User: The target is a toprim domain-containing protein from Mycobacteroides abscessus.

Target sequence: MTVAGDRPRLYNTLSLWKPVETVAITEGELDAIAAESCGTRAVGVPGATSWQRYFREPFLGYQTVYILADGDEAGIQFANTVASDLPNARIVPMPKGSDVNDFVLREGREALKDRLK

Starting nanobody, numbered sequentially along the chain: EVQLVESGGGLVQPGGSLRLSCAASGFTFDYYAMSWVRQAPGKGLEWVATIQSRYDITYYVDSVKGRFTISRDNAKKSLYLQMNSLRAEDTAVYYCARSMIIYYGGEDYVEIHHRGQGTLVTVSS

Co-folded model of the target and the binder:
């Protein structure tokens, strides 16, 4: 085992493409669409079916996962739940009372990108 | 109701050690970052250390790096601060705090939501 490459196909895949990519998670598809209109790859988590731990698997390969949290108590609790399963996540809260869509409509596309820099 | 109860403070000589404990209740401990903050006599609050909810990722203010160790036991709903090589400037009331690490403008920040009533640490000859 001390020979590091005993999984060569996995190492080759990872070394080529993904170590600098980022992705966002939103609560709901509308906010994901808003984030993508700003050039941010985003995935919406559906409806009242809460986050399940195994949902983390496609996100573990990204450098950073931004959780774009709605600016209310429910949004903050959702963001904490997801972040507890993703060691590469960072919580990006929206202003109080706003969701991602509201923020983008009010502040423009560059404002969201600036929060993620 | 969120409750945070600190213990383990006391009088200790310079160069000594002390271990603070915090018992948490009234919230889902495993889903929150936890912090220690302190207030020296006549001073404002100073952030000391933070530990993430999972994966034992820790952060420290520069003045305590290498001397203090934050840790948590999620099964016991408890937060700890091991303080070694204590100095007179470490004298303060130490507070356990429920917190969240947020990302804004390219920087990570620690947002403090609730704190306990504190435990006094005095470092003196």
């Amino acid at each position: 085992m001390t020979v590091a490459g005993d999984r060569p196909r996995l190492y080759n895949t990872l070394s080529l493409w993904k170590p600098v990519e980022t992705v966002a998670i939103t609560e709901g598809e509308l906010d994901a669409i808003a984030a993508e209109s700003c050039g941010t790859r985003a995935v919406g988590v559906p409806g009242a079916t809460s986050w399940q731990r195994y949902f983390r698997e496609p996100f573990l390969g990204y450098q950073t996962v931004y959780i774009l949290a709605d600016g209310d108590e429910a949004g903050i609790q959702f963001a904490n739940t997801v972040a507890s399963d993703l060691p590469n996540a960072r919580i990006v809260p929206m202003p109080k009372g706003s969701d991602v869509n509201d923020f983008v409509l009010r502040e423009g596309r560059e404002a969201l990108k600036d929060r993620l820099k | 109701e969120v409750q945070l109860v600190e213990s383990g403070g006391g009088l200790v000589q310079p160069g000594g050690s002390l271990r603070l404990s915090c018992a948490a209740s009234g919230f889902t401990f495993d889903y929150y970052a936890m912090s220690w903050v302190r207030q020296a006599p006549g001073k404002g609050l100073e952030w000391v250390a933070t530990i993430q909810s999972r994966y034992d990722i820790t952060y420290y203010v520069d003045s305590v790096k290498g001397r203090f160790t934050i840790s948590r036991d999620n099964a016991k709903k408890s937060l700890y601060l091991q303080m070694n090589s204590l100095r007179a400037e470490d004298t303060a009331v130490y507070y356990c705090a429920r917190s969240m690490i947020i990302y804004y403008g390219g920087e990570d920040y620690v947002e403090i939501h609730h704190r306990g009533q504190g435990t006094l640490v005095t470092v003196s000859s």

Expert: All structures and outcomes here are computed rather than measured, with each change in binding reflecting how a prediction rates that variant's interface.

User: What does Tyr55Ser do in the binder's CDR2?

Expert: The modelled interface stays about the same. Tyr55 hydrogen-bonds to target Arg56 and rests against Pro87, whereas the small serine finds no steady partner and the pose shifts. Those contacts seem dispensable in the starting design, which remains the current lead.

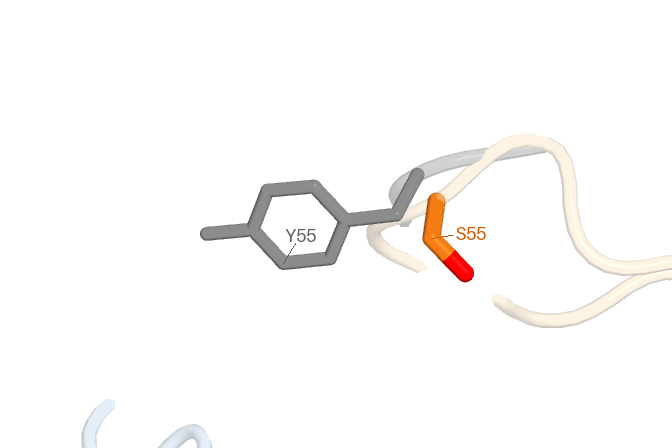
Tyr55Ser is shown with the old binder overlaid on the new pose, the old side chain gray and the new orange; target residues, otherwise blue, are too distant to appear. Dashes in these pictures mark polar contacts in a single prediction; only those that persist from model to model count as bonds in the text.

User: And Tyr31Phe, in CDR1?

Expert: This candidate is level with the current lead. Without its hydroxyl, the ring meets target Gln77 instead of Thr81 in a shifted pose. Binder Gln52 gains contact with target Ser84, while binder Tyr55 leaves target Pro87, so gains and losses may cancel.

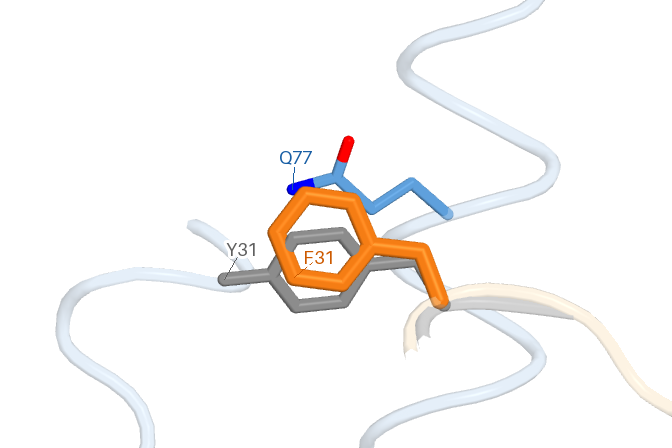
Tyr31Phe appears beside target Gln77, with the old binder overlaid on the new pose.

User: How about Arg54His + Asp108Glu, in CDR2 and CDR3?

Expert: The modelled interface is essentially unchanged. Histidine keeps arginine's contact with target Ser84 but loses the salt bridge to Asp85. The longer Glu108 preserves the salt bridge to target Arg90, though it no longer packs against that residue. Neither substitution is kept.

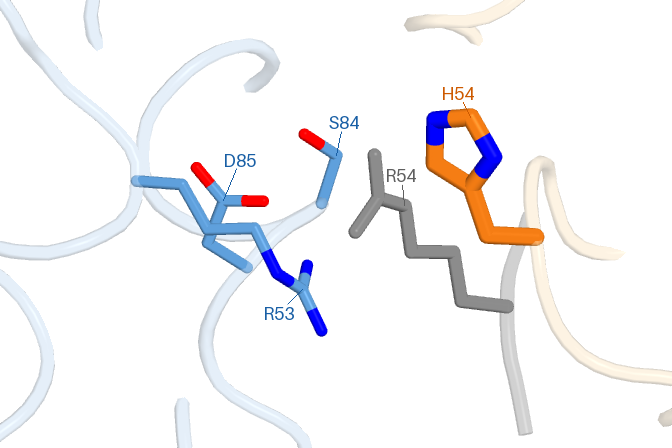
Arg54His is shown with target Arg53, Ser84 and Asp85.

User: What happens with Gly105Trp in CDR3?

Expert: The modelled interface holds steady. Glycine only grazes target Asp114, Arg115 and Lys117, while tryptophan lies against Asp114 and Arg115. There appears to be room for a large ring, but it brings no predicted benefit, so glycine stays.

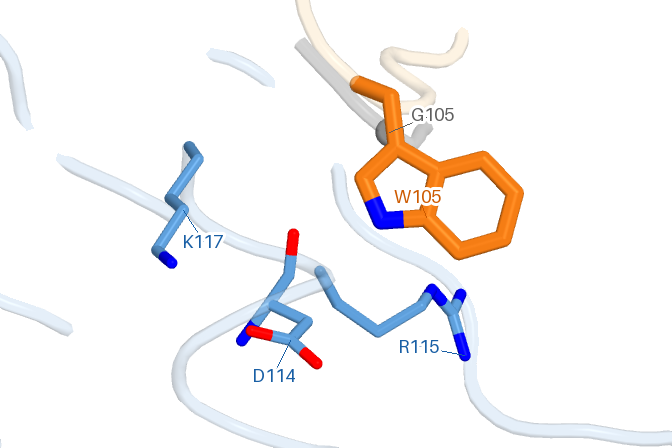
Gly105Trp is shown with target Asp114, Arg115 and Lys117.

User: What about Tyr31Leu in CDR1?

Expert: The modelled interface improves, and this candidate becomes the current lead. Tyrosine sits against target Thr81, whereas leucine settles on neighbouring Asn80. A smaller side chain may fit this stretch of helix more comfortably, although the exchanged contact alone does not explain the gain.

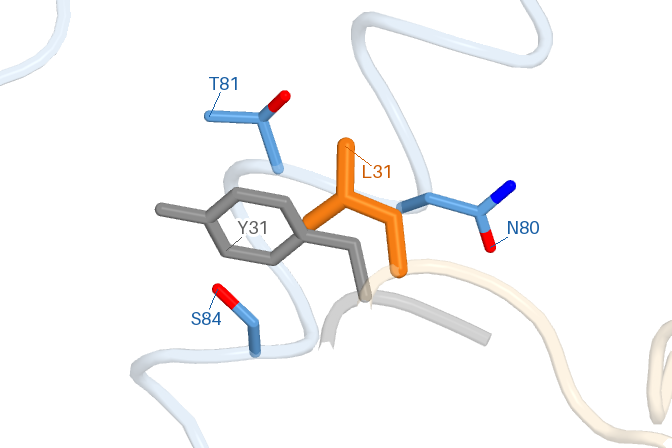
Tyr31Leu appears with target Asn80, Thr81 and Ser84.

User: How does Arg98Lys + Tyr103Ile fare in CDR3?

Expert: The modelled interface deteriorates sharply, and the binder can no longer be placed with confidence. In the current lead, Arg98 forms a salt bridge with target Glu73. Binder Tyr103 nestles among target Tyr66, Arg90, Val92 and Leu116, pairs backbones with Ile91 and hydrogen-bonds to the backbone of Lys117.

Lysine retains the positive charge, while isoleucine lacks tyrosine's reach, ring and hydroxyl. That makes Tyr103Ile the likelier cause, but the pair cannot establish it. Both are dropped.

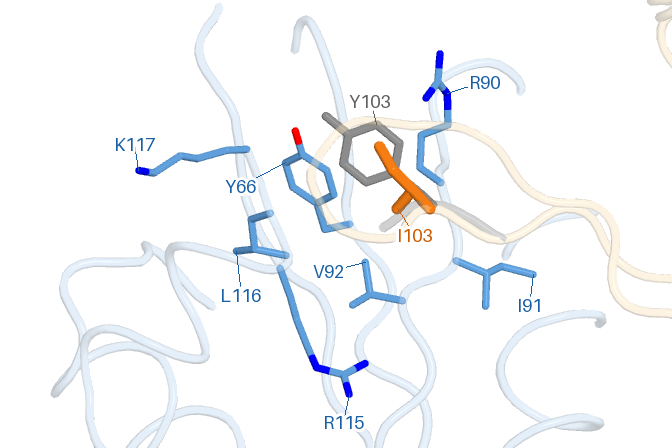
Tyr103Ile is shown with target Tyr66, Arg90, Ile91, Val92, Arg115, Leu116 and Lys117.

User: And Arg54His alone?

Expert: It makes no appreciable difference to the modelled interface. In the current lead, this CDR2 arginine touches target Ser84 and hydrogen-bonds to its backbone. Histidine retains only the packing, suggesting that the hydrogen bond contributes little. Arginine stays.

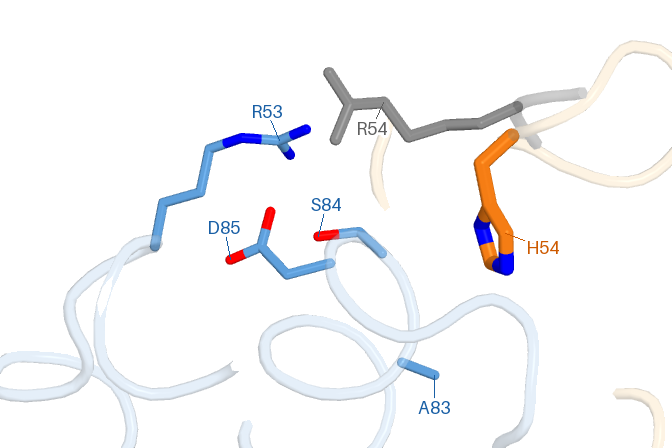
Arg54His appears with target Arg53, Ala83, Ser84 and Asp85.

User: What does Leu31His do in CDR1?

Expert: It improves the modelled interface and is carried into the current lead. Leucine's contact with target Asn80 gives way to histidine's with Thr81 and Ser84, while binder Met100 picks up target Asn80. A compact polar ring plausibly suits those two hydroxyl-bearing residues better than leucine or the larger tyrosine and phenylalanine do.

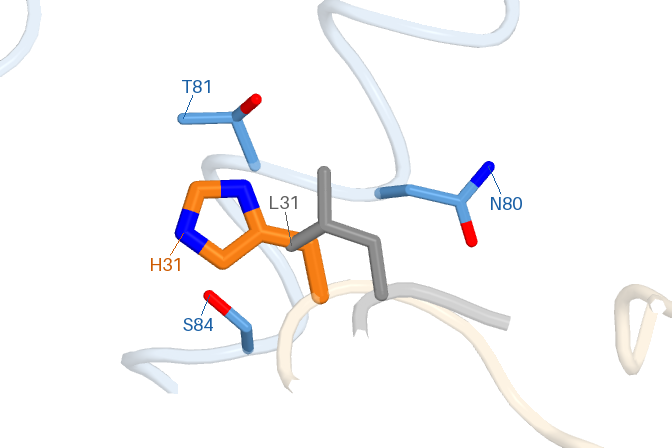
Leu31His is shown with target Asn80, Thr81 and Ser84.

User: How about Arg98Leu, at the base of CDR3?

Expert: The modelled interface is much the same. Arg98 only brushes target Glu73 in the current lead, and leucine makes no lasting contact. The substitution is not kept, but it suggests that a positive charge here is unnecessary.

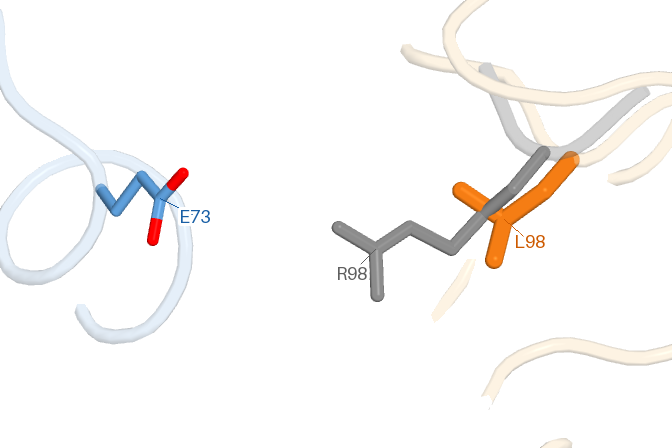
Arg98Leu appears with target Glu73.

User: And Met100Val, further along CDR3?

Expert: With this substitution, the modelled interface deteriorates. Methionine spans target Ile76 and Asn80 on a helix and Ile91 on a strand, while valine reaches only Ile76. The short, branched side chain probably cannot bridge the two surfaces, and methionine stays.

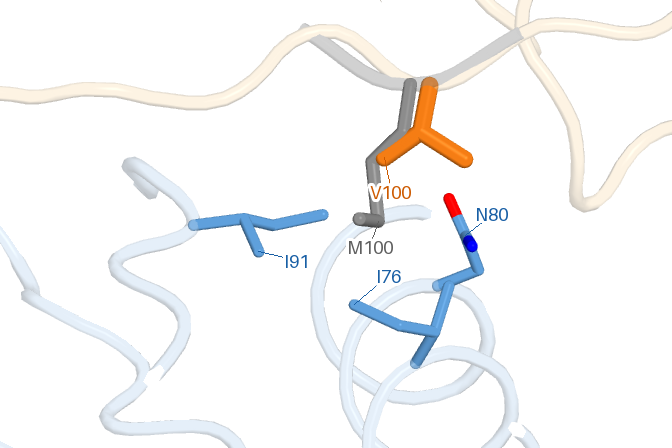
Met100Val is shown with target Ile76, Asn80 and Ile91.

User: What comes of Gln52Arg + Tyr55Phe in CDR2?

Expert: The modelled interface improves, and both substitutions join the current lead. Beforehand, Gln52 has no steady partner, while Tyr55 touches target Leu86 and Pro87 and hydrogen-bonds to the backbones of Ala83, Ser84 and Leu86. Afterwards, Arg52 hydrogen-bonds to the target backbone at Ala83, Leu86 and Pro87 and leans on Pro87. Binder Phe55 lies along target Ser84, Asp85, Leu86 and Pro87.

Arginine's several donors suit the carbonyls exposed where a helix ends, so it may take over the polar role while phenylalanine supplies packing. Neither can be credited alone.

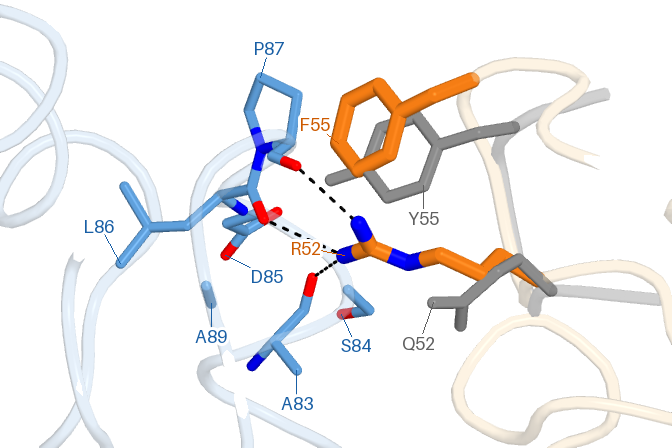
Gln52Arg + Tyr55Phe is shown with target Ala83 through Pro87 and Ala89.

User: What about Tyr32His + Phe55Leu, in CDR1 and CDR2?

Expert: The modelled interface deteriorates, so the current lead stands. Tyr32 rests on target Asn80, but histidine only skims Gln77 and Asn80. Leu55 keeps phenylalanine's partners.

Elsewhere, binder His31 leaves target Thr81 and Ser84, and binder Arg54 trades its hydrogen bond to the Ser84 backbone for another to that residue. Binder Ser53 and Ile57 gain contact with target Ser84 and Pro87, respectively. Looser CDR1 packing may explain the loss, though either substitution could be responsible.

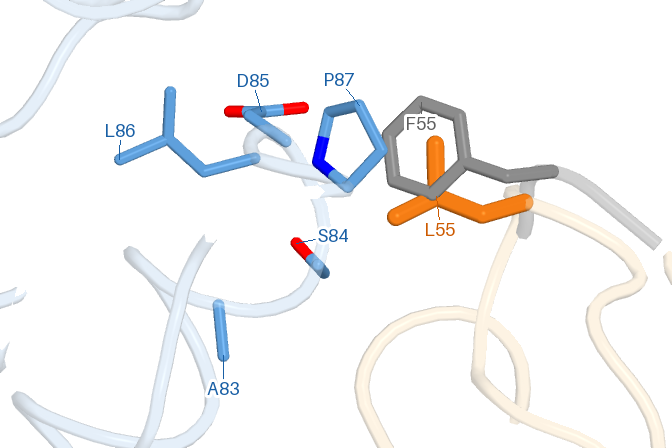
Phe55Leu appears with target Ala83 through Pro87, with the old binder overlaid on the new pose.

User: How does Tyr109Pro fare in CDR3?

Expert: The modelled interface is about as before. Neither residue engages the target steadily, and the loop appears to tolerate proline's backbone constraint. Tyrosine stays.

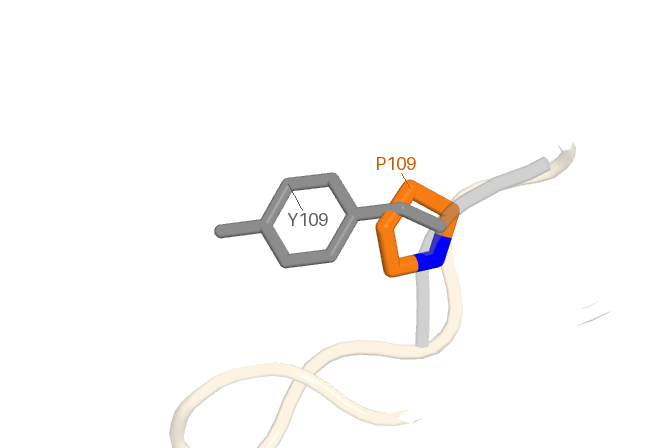
Tyr109Pro is shown with no target residue near enough to draw.

User: And Arg52Tyr + Tyr104Thr, in CDR2 and CDR3?

Expert: This candidate's modelled interface deteriorates greatly. Tyr52 touches target Ala83 and Ser84 but loses arginine's hydrogen bonds to the target backbone. Tyr104 lies against target Arg115, which threonine scarcely reaches. Binder His31 also leaves target Thr81 and Ser84, and binder Arg54 loses its bond to the Ser84 backbone.

New hydrogen bonds from binder Ala33 and Ser53 to target Asn80 and Ser84 do not compensate, nor does binder Ile57 meeting target Pro87. Both substitutions may contribute, and neither is kept.

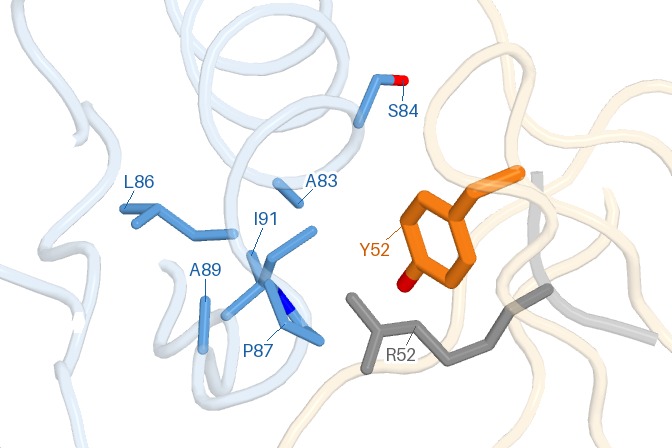
Arg52Tyr is shown with target Ala83, Ser84, Leu86, Pro87, Ala89 and Ile91.

User: What does Ser53Ala do in CDR2?

Expert: It leaves the modelled interface comparable. Serine grazes target Ser84 and alanine packs against it, so the binder's hydroxyl seems unimportant here. The current lead stands.

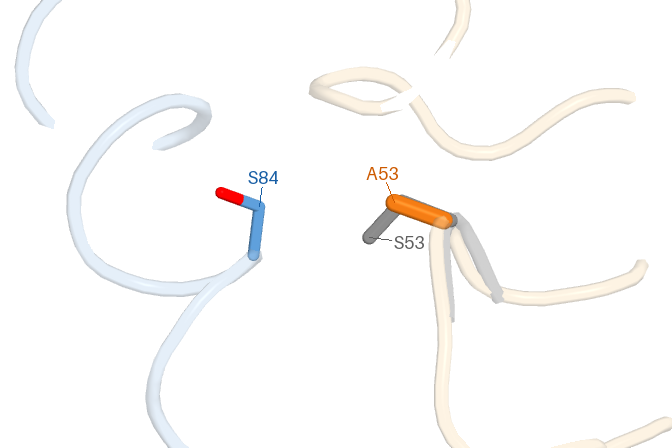
Ser53Ala appears beside target Ser84.

User: How about Tyr104Leu in CDR3?

Expert: The modelled interface stays level. Leucine maintains the contact with target Arg115 and adds Pro93, suggesting that an aromatic ring is not required. The substitution is not adopted.

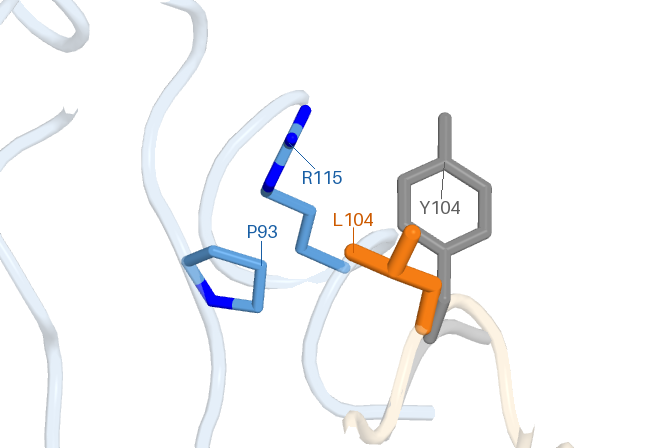
Tyr104Leu is shown with target Pro93 and Arg115.

User: And Tyr104Phe?

Expert: There is no real change in the modelled interface. Phenylalanine rests on target Arg115 as tyrosine does, so the hydroxyl appears dispensable. Tyrosine remains.

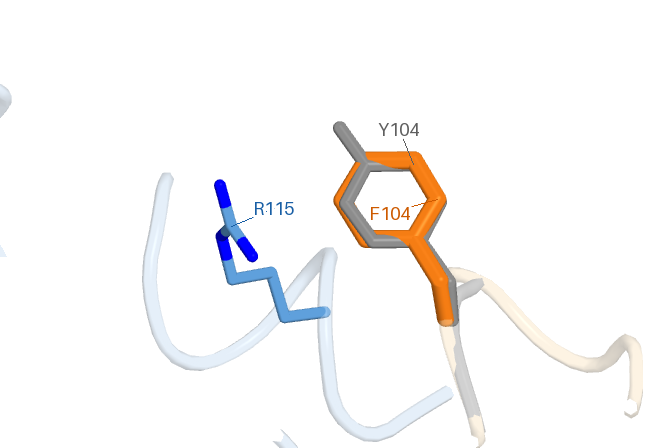
Tyr104Phe appears beside target Arg115.

User: Which design is best overall?

Expert: It is the one carrying Tyr31His + Gln52Arg + Tyr55Phe. Its modelled interface is greatly improved over the start and is predicted with confidence.

Final sequence: EVQLVESGGGLVQPGGSLRLSCAASGFTFDHYAMSWVRQAPGKGLEWVATIRSRFDITYYVDSVKGRFTISRDNAKKSLYLQMNSLRAEDTAVYYCARSMIIYYGGEDYVEIHHRGQGTLVTVSS

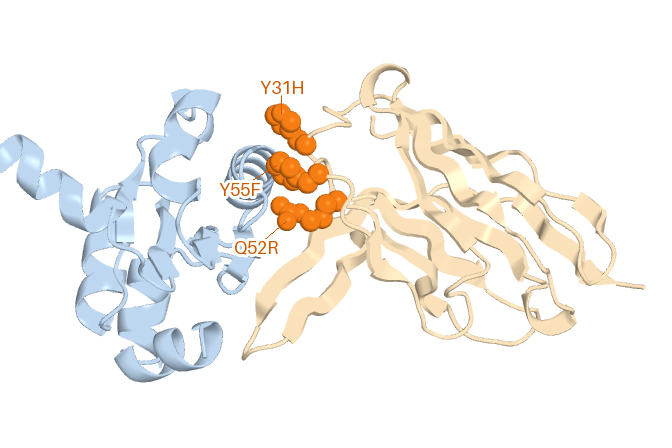
The whole final complex shows the target in pale blue and the binder in pale orange, with side chains that differ from the start as orange spheres.

User: What does this target want from a binder?

Expert: Along the target's helix, the predictions favor a compact polar ring at binder position 31, facing target Thr81 and Ser84. At the helix's end, they favor binder Arg52 and Phe55 together, supplying hydrogen bonds to the backbone and packing around target Pro87.

In CDR3, they favor a long, flexible hydrophobic residue at 100, reaching target Ile76 and Ile91, and probably tyrosine at 103 against the target's strand. Binder position 104 accepts tyrosine, phenylalanine or leucine against target Arg115, and either acidic residue at 108 pairs with target Arg90. Extra bulk at binder position 105 brings no predicted gain.

The predictions argue against shortening Met100 to valine. They also disfavor Arg98Lys + Tyr103Ile, Tyr32His + Phe55Leu and Arg52Tyr + Tyr104Thr, although each warning belongs to the pair rather than to either substitution alone.